User: The target is a penicillin-binding protein from Providencia.

Target sequence: MKITITISDGTVPAKSYDAFTDELRARVLEVYPGSDLYIIHDSGATTFETSGFHNDKEVHIVLHELVEDVLHHGHWSN

Starting antibody Fv, numbered sequentially along each chain: VH: QVQLVQSGAEVKKPGASVKVSCKAFGYTFTYFGIHWVRQAPGQGLEWVGWIYPSIGLTRYAQKFQGRVTMTRDTSISTAYMELSRLRSDDTAVYYCARTSLTKGLALASWGQGTMVTVSS VL: DIQMTQSPSSVSASVGDRVTIACQASQYINNYLNWYQQRPGKAPQLLIYAANNLQSGVPSRFSGSGSGTDFTLTINSLQPEDFATYYCQQFKQYPLTFGGGTKLEIK

The two are predicted to dock like this:
Amino acid sequence: MKITITISDGTVPAKSYDAFTDELRARVLEVYPGSDLYIIHDSGATTFETSGFHNDKEVHIVLHELVEDVLHHGHWSN
Amino acid sequence: QVQLVQSGAEVKKPGASVKVSCKAFGYTFTYFGIHWVRQAPGQGLEWVGWIYPSIGLTRYAQKFQGRVTMTRDTSISTAYMELSRLRSDDTAVYYCARTSLTKGLALASWGQGTMVTVSS
Amino acid sequence: DIQMTQSPSSVSASVGDRVTIACQASQYINNYLNWYQQRPGKAPQLLIYAANNLQSGVPSRFSGSGSGTDFTLTINSLQPEDFATYYCQQFKQYPLTFGGGTKLEIK
Repeated sequence: MKITITISDGTVPAKSYDAFTDELRARVLEVYPGSDLYIIHDSGATTFETSGFHNDKEVHIVLHELVEDVLHHGHWSN
Repeated sequence: QVQLVQSGAEVKKPGASVKVSCKAFGYTFTYFGIHWVRQAPGQGLEWVGWIYPSIGLTRYAQKFQGRVTMTRDTSISTAYMELSRLRSDDTAVYYCARTSLTKGLALASWGQGTMVTVSS
Repeated sequence: DIQMTQSPSSVSASVGDRVTIACQASQYINNYLNWYQQRPGKAPQLLIYAANNLQSGVPSRFSGSGSGTDFTLTINSLQPEDFATYYCQQFKQYPLTFGGGTKLEIK
């Protein structure tokens, strides 16, 4: 199972990219253990690409929820 | 410093329900998943399920699906596991455990366990 | 579900002995395996994570090895406090599953 999350550059301050990425990685891998997870910061929109899942639409909904949760309730900004 | 403190032992009759609590100390409760693992007397460890406290996402082992409900109250840093339609073979110690951010799904911190006895 | 088979189910050994405990997964789990120690009447404690990494505070006489489907916990020079039950646990996918346990007893 492979997950690629592209985070739009304006989502978090550049100085916080590593802390945000580390927190998001841990949370995604707790929901989808054993996945090959790639988190990319880029100028485009936030996107999700997945392969090897039975229901990619369901996975994308959960990934969106996790990104929003880490963004608004995570400890990375501290 | 991380501590998980569970509610006390319960004795129940077949057909009843039990709700076990797990109060977290020493960390921000919403940052980590809470797993529930049980152990029948003289037996091995069995994973019951997991809750992600921040958003309430849950997963249960298939054998408990429809009988177990995991919830949390983030205002008091407490997770709950409720098991309904109890049978004698649900007699076990029920543990809560927390993962670590950097060590895969290693259950690095465990509660003291809650004995649930189901007998007629 | 991924079945985890531990062997042996029990072993008798003396202080100072070297003991090896095996754990086999029913399918490929890469290195997604943890080991726990449980003393009688106590909660399990994490011993080794991701096949071969010692948890903080675990003595160096403990080591883990393996990948794929076959894994080994090794205890060199047994101490009195090592007589306990040992469990492997896969975390490749949900549900998380444990081996049946290996009880290490004093000879």

Model: All structures and binding changes here are computed predictions, and none is confirmed by measurement.

User: Does heavy-chain F32->V weaken the antibody's hold on the target?

Model: No, the predicted hold becomes firmer, and this mutant becomes the parent sequence. Both side chains only graze target E30, so the benefit may be indirect. Heavy-chain Y52 trades its hydrogen bond to target R27 for packing against E30 and V31, while heavy-chain I55 and L57 stop packing against target D69 and V31, respectively.

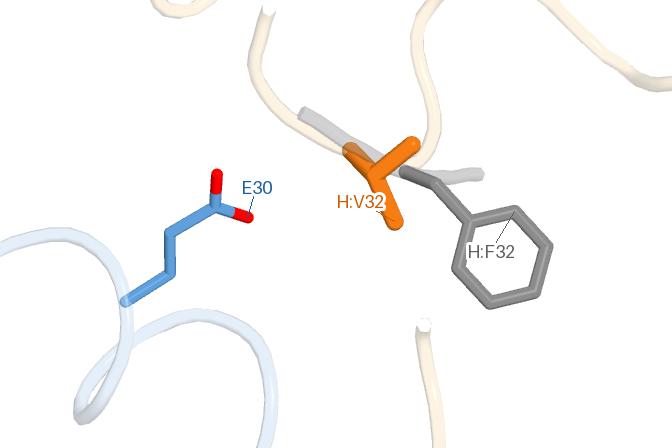
Heavy-chain F32->V beside target E30, with the old side chain gray, the new one orange and the target blue. These views use one predicted model apiece and draw its polar contacts as dashes; the text goes by what most predictions agree on, which may be fewer bonds.

User: Does heavy-chain Y52->N + L101->S + light-chain Y94->F outperform the parent sequence?

Model: No, it is predicted to underperform badly, with no reliable bound structure. In the parent, heavy-chain Y52 lies against target R27, E30, V31 and L66, and heavy-chain L101 against A26. Small polar replacements probably cannot cover that surface. Light-chain F94 also lacks the hydroxyl for bonding to target E30's backbone.

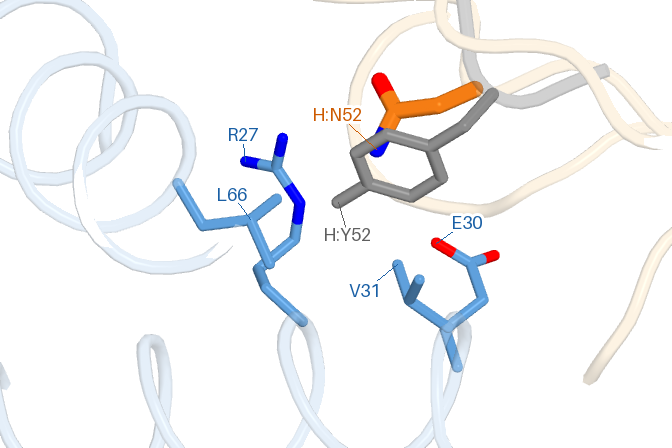
Heavy-chain Y52->N with target R27, E30, V31 and L66.

User: Is heavy-chain Y31->T + W50->R + S54->K + light-chain Q93->V an upgrade?

Model: No, a steep predicted downgrade, with no dependable placement. The parent's W50 hydrogen-bonds to target E30 and covers V31, its S54 bonds to D69, and its Y31 rests on R27 and H75. Removing two rings and adding two long cations may spoil that fit.

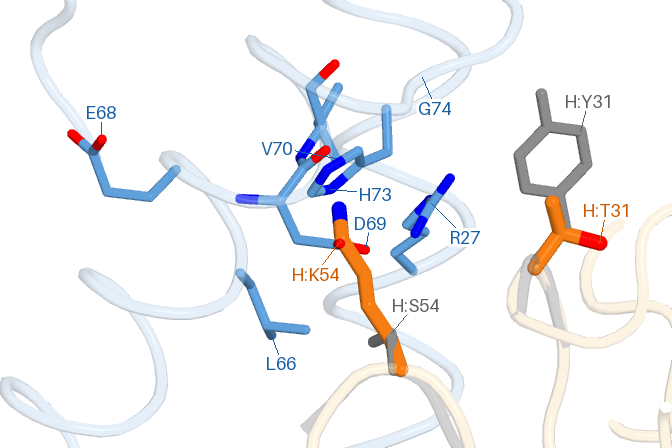
Heavy-chain Y31->T + S54->K overlaid on the parent's pose, near target R27, L66 and D69.

User: Give me a call on heavy-chain Y52->T + S54->G + R59->G + L105->N: keep, cut or indifferent?

Model: Cut; modelled binding worsens sharply. T52 only skims target E30 and V31, where tyrosine packs broadly. The glycines give up hydrogen bonds to target D69 and the V31 backbone, and N105 loses leucine's packing against L29, E30 and P33. Heavy-chain W50 also loses its bond to E30, suggesting a general loosening.

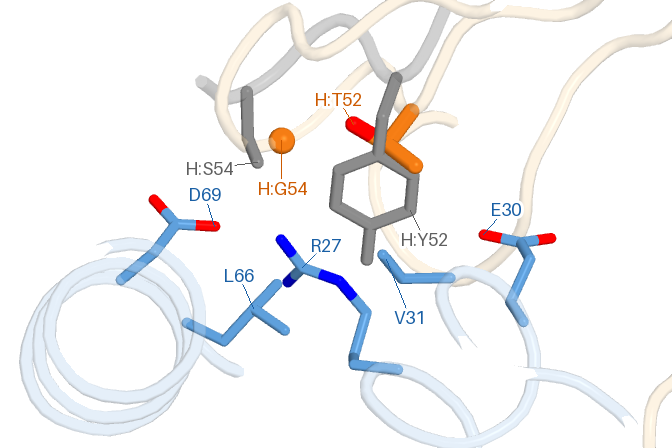
Heavy-chain Y52->T + S54->G with target R27, E30, V31 and D69.

User: Does heavy-chain G33->K reduce the hold?

Model: Yes, the computed hold is greatly reduced, and no clear binding mode emerges. The glycine's backbone hydrogen-bonds to target E30, an approach that probably leaves no room for lysine, however attractive its charge looks beside a glutamate.

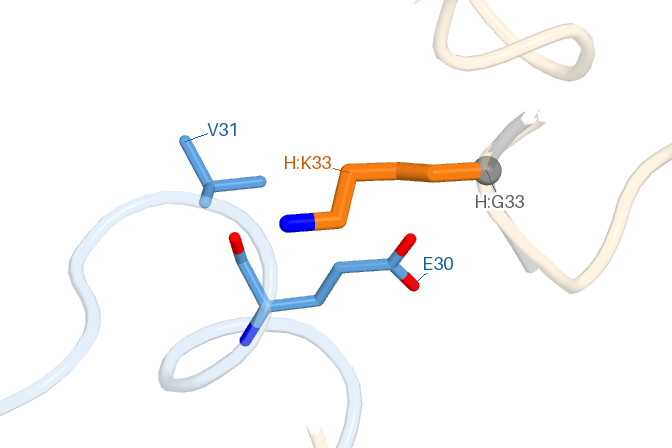
Heavy-chain G33->K overlaid on the parent's pose, with target E30 and V31.

User: Is it correct that heavy-chain T30->Q + Y31->N + S54->E + T99->G beats the parent sequence?

Model: No, it falls far short in the prediction, and its new contacts are uncertain. Glycine removes the threonine side chain that packs against and bonds to target E30. Glutamate at 54 may also repel target D69, the serine's hydrogen-bond partner.

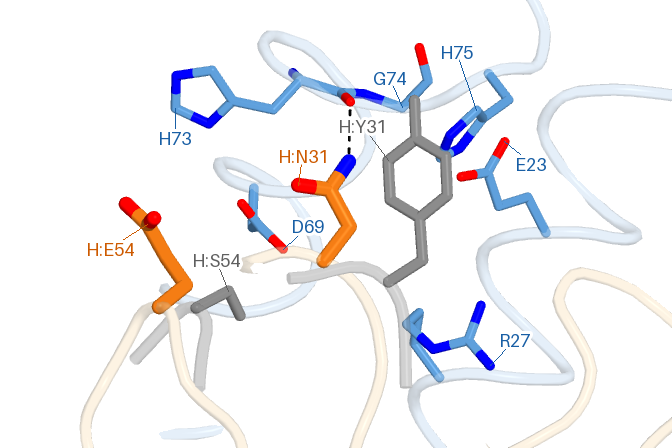
Heavy-chain Y31->N + S54->E with target R27, D69 and H75.

User: Is heavy-chain L57->G an upgrade?

Model: No, a large predicted downgrade, without a trustworthy complex. The leucine only brushes target V31 and V62, so its contacts do not explain this. Glycine might make the loop carrying heavy-chain Y52 too flexible.

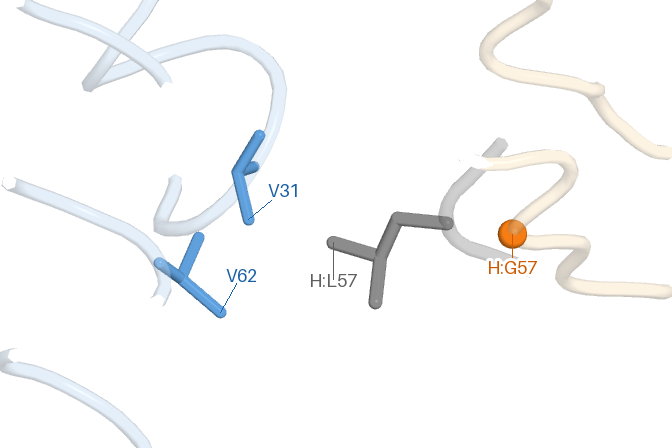
Heavy-chain L57->G with target V31 and V62.

User: Keep, cut or indifferent on heavy-chain Y52->N + L101->V + L105->M?

Model: Cut; expected binding is much worse, and the docking is unresolved. Positions 101 and 105, which face target A26 and L29, E30 and P33 in the parent, stay hydrophobic. That makes the lost tyrosine ring the likeliest cause, though it is not isolated.

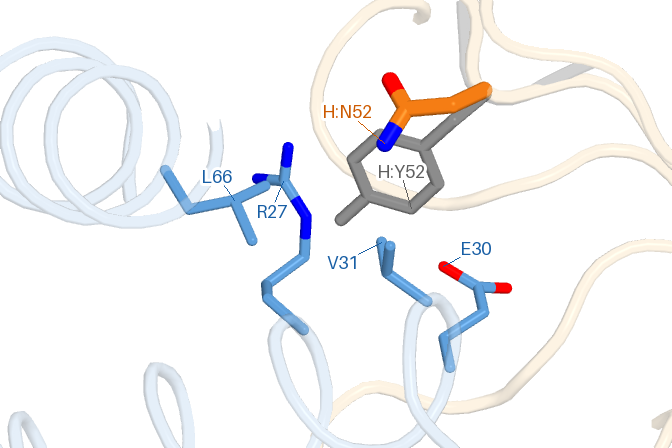
Heavy-chain Y52->N among target R27, E30, V31 and L66.

User: Does heavy-chain G33->R + Y52->N + L101->F loosen the hold?

Model: Yes, the predicted hold is far weaker, with no convincing arrangement on the target. Arginine probably crowds the spot where the glycine backbone meets target E30, while asparagine lacks tyrosine's broad face. These could mask whatever F101 does beside target A26.

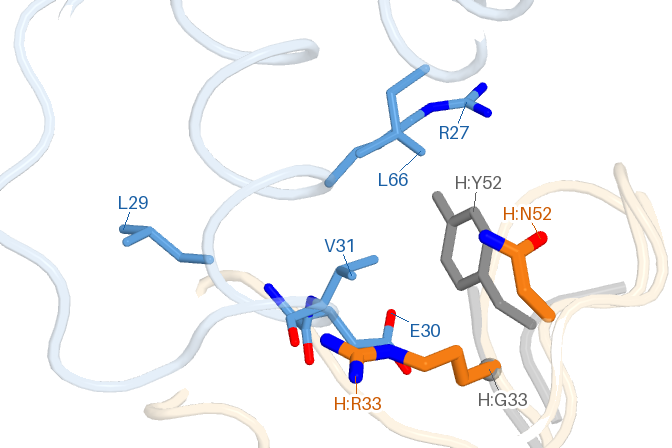
Heavy-chain G33->R + Y52->N overlaid on the parent's pose, with target R27, E30, V31 and L66.

User: Does heavy-chain Y31->Q + V32->N + light-chain F91->L outperform the parent sequence?

Model: No, it is predicted to underperform. Q31 adds a hydrogen bond to target H75, as does heavy-chain T28, but tyrosine's packing against R27 disappears, and heavy-chain Y52 stops packing against V31. The other two substituted sites remain marginal contacts. The extra bonds apparently do not repay the lost packing.

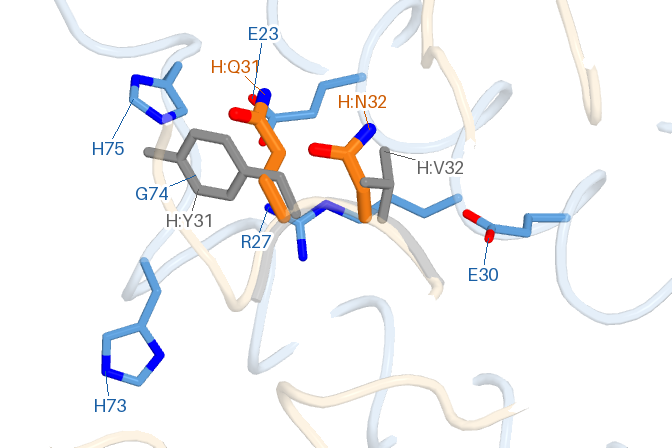
Heavy-chain Y31->Q + V32->N with target R27, E30 and H75.

User: Is heavy-chain Y31->R + light-chain F91->Y + K92->Q an upgrade?

Model: Yes, a predicted upgrade, and it becomes the parent sequence. R31 preserves the packing against target R27 and H75, hydrogen-bonds to H75 and forms a salt bridge with E23. Heavy-chain H35 gains a bond to target E30, and heavy-chain L101 reaches E23. These gains seem to outweigh the like charge of R27 nearby and several lost contacts, including heavy-chain S54's bond to D69. Both light-chain sites stay peripheral, near target P33, but may share the credit.

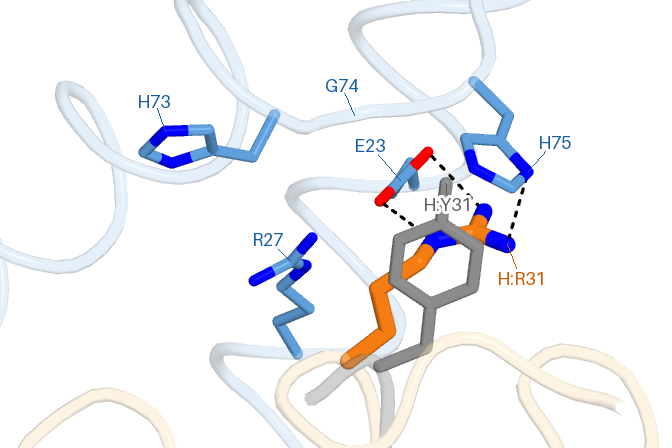
Heavy-chain Y31->R with target E23, R27 and H75.

User: What is the call on heavy-chain V32->I + Y52->V + T99->Q + L105->N?

Model: Cut; computed binding drops steeply, and the antibody cannot be placed reliably. The parent's Y52, T99 and L105 all press against target E30. Valine is probably too short to replace the ring, and glutamine may be too long to reproduce threonine's hydrogen bond.

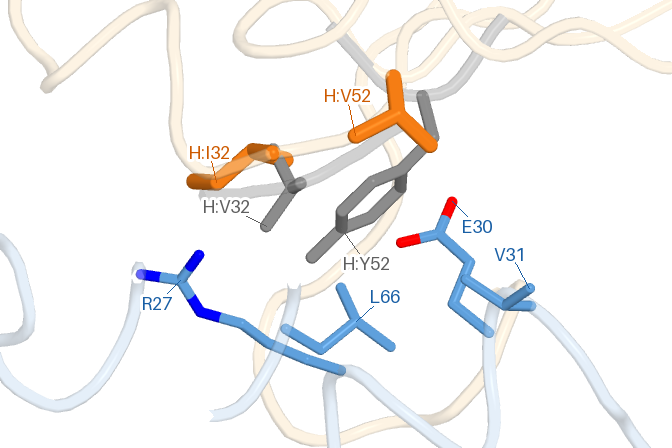
Heavy-chain V32->I + Y52->V overlaid on the parent's pose, with target R27, E30, V31 and L66.

User: Does light-chain Y94->F alone reduce the hold?

Model: Yes, the modelled hold is reduced. The ring still sits against target P33, but the hydrogen bond to E30's backbone goes with the hydroxyl. Heavy-chain H35 also loses its bond to E30, and heavy-chain L101 its packing against E23, so the hydroxyl may help seat the antibody.

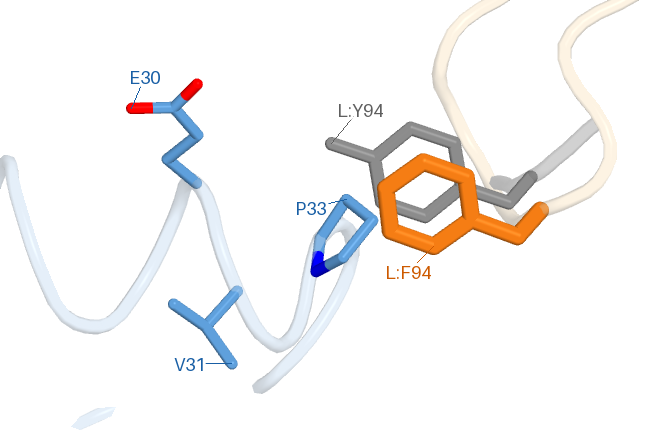
Light-chain Y94->F with target E30, V31 and P33.

User: Is it correct that heavy-chain T30->N + light-chain Y91->V + Q93->N outperforms the parent sequence?

Model: No, it is expected to underperform. All three sites make little target contact before or after, suggesting an indirect effect. Light-chain Y32 regains packing against target G34, but the heavy-chain H35 bond to E30 and L101 packing against E23 again disappear.

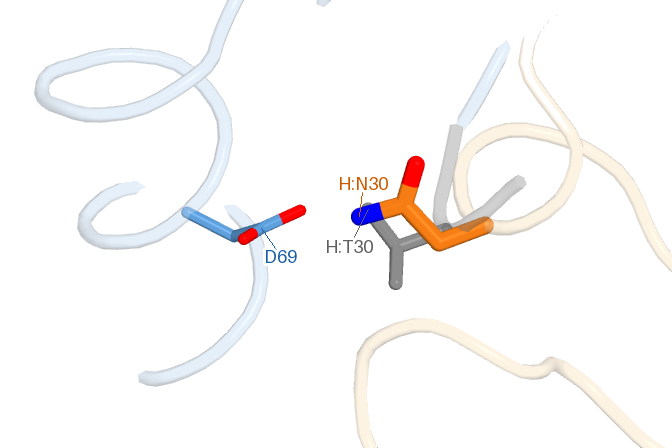
Heavy-chain T30->N with target D69.

User: Is heavy-chain L101->F + T102->K + L105->N + light-chain Y94->F an upgrade?

Model: Yes, a predicted upgrade, and it becomes the parent sequence. F101 presents a larger surface to the same target residues, E23 and A26, and K102 newly brushes D22 and A26, where its charge may suit the acidic surroundings. Heavy-chain I55 and L57 gain packing against target L66 and V62, respectively.

There are costs: N105 only grazes target E30, light-chain F94 and heavy-chain H35 lose their bonds to it, and heavy-chain R31 loses its R27 packing and H75 bond. Since Y94->F is unfavorable alone, the heavy-chain substitutions presumably compensate, though none can be singled out.

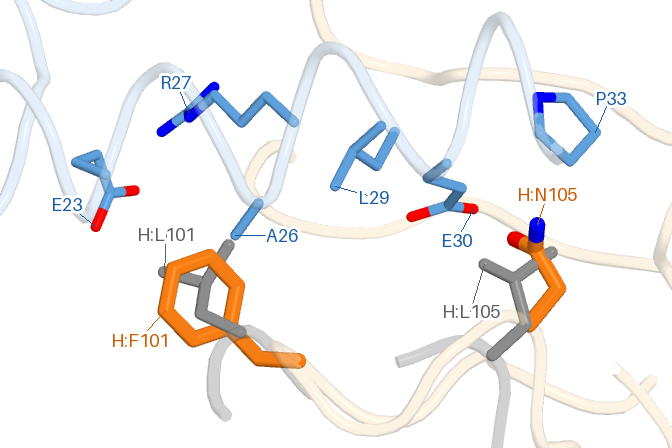
Heavy-chain L101->F + L105->N with target E23, A26, E30 and P33.

User: Keep, cut or indifferent on heavy-chain R31->G + Y52->V + L57->Y + F101->D?

Model: Cut; predicted binding is far worse, with no well-defined complex. Glycine cannot form the salt bridge to target E23, and aspartate brings a likely repulsive charge to where F101 covers E23 and A26. The Y52 ring also goes, while the effect of Y57 near target V62 is unclear.

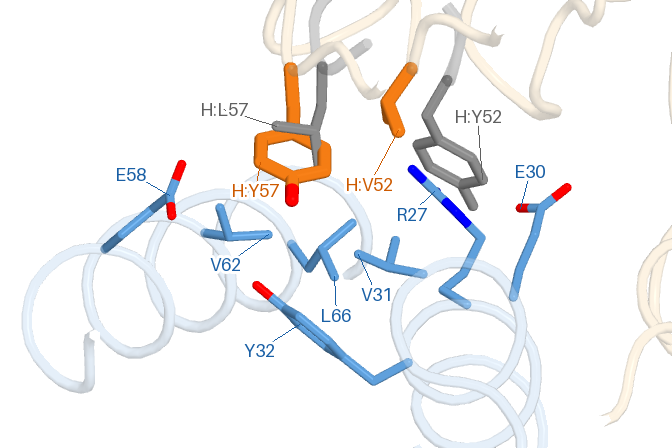
Heavy-chain Y52->V + L57->Y with target E30, V31, V62 and L66.

User: Which design comes out best overall?

Model: The one carrying heavy-chain Y31->R + F32->V + L101->F + T102->K + L105->N and light-chain F91->Y + K92->Q + Y94->F. It is predicted to bind far better than the start, with a confidently modelled interface.

Final sequence: VH: QVQLVQSGAEVKKPGASVKVSCKAFGYTFTRVGIHWVRQAPGQGLEWVGWIYPSIGLTRYAQKFQGRVTMTRDTSISTAYMELSRLRSDDTAVYYCARTSFKKGNALASWGQGTMVTVSS VL: DIQMTQSPSSVSASVGDRVTIACQASQYINNYLNWYQQRPGKAPQLLIYAANNLQSGVPSRFSGSGSGTDFTLTINSLQPEDFATYYCQQYQQFPLTFGGGTKLEIK

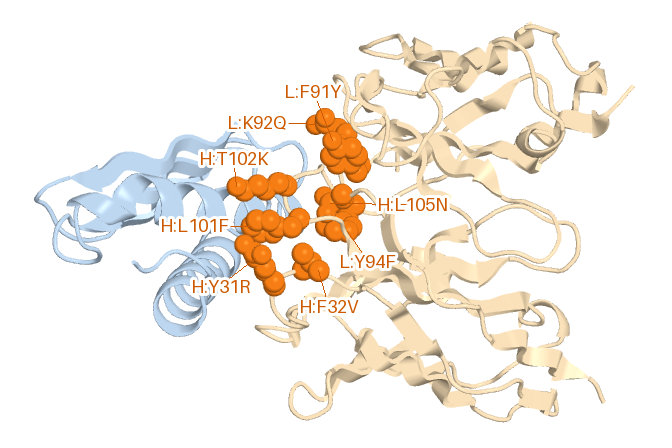
The final complex, with the target pale blue, the antibody pale orange and side chains that differ from the start as orange spheres.

User: What does this target want from a binder?

Model: The predictions favor surrounding target E30 with hydrogen bonds from heavy-chain G33, W50 and T99, beside a broad aromatic ring at heavy-chain 52. Around that core, they favor hydrophobic heavy-chain residues at 55 and 57 against target L66 and V62, and at 101 against E23 and A26. Arginines at heavy-chain 31 and 59 reach target E23 and the V31 backbone. A ring at light-chain 94 covers target P33, with tyrosine preferred when compared alone.

They disfavor long cations at heavy-chain 33 and glycine at 57. Every mutant that shrinks heavy-chain Y52 or replaces W50 or T99 also fares much worse, although always alongside other substitutions.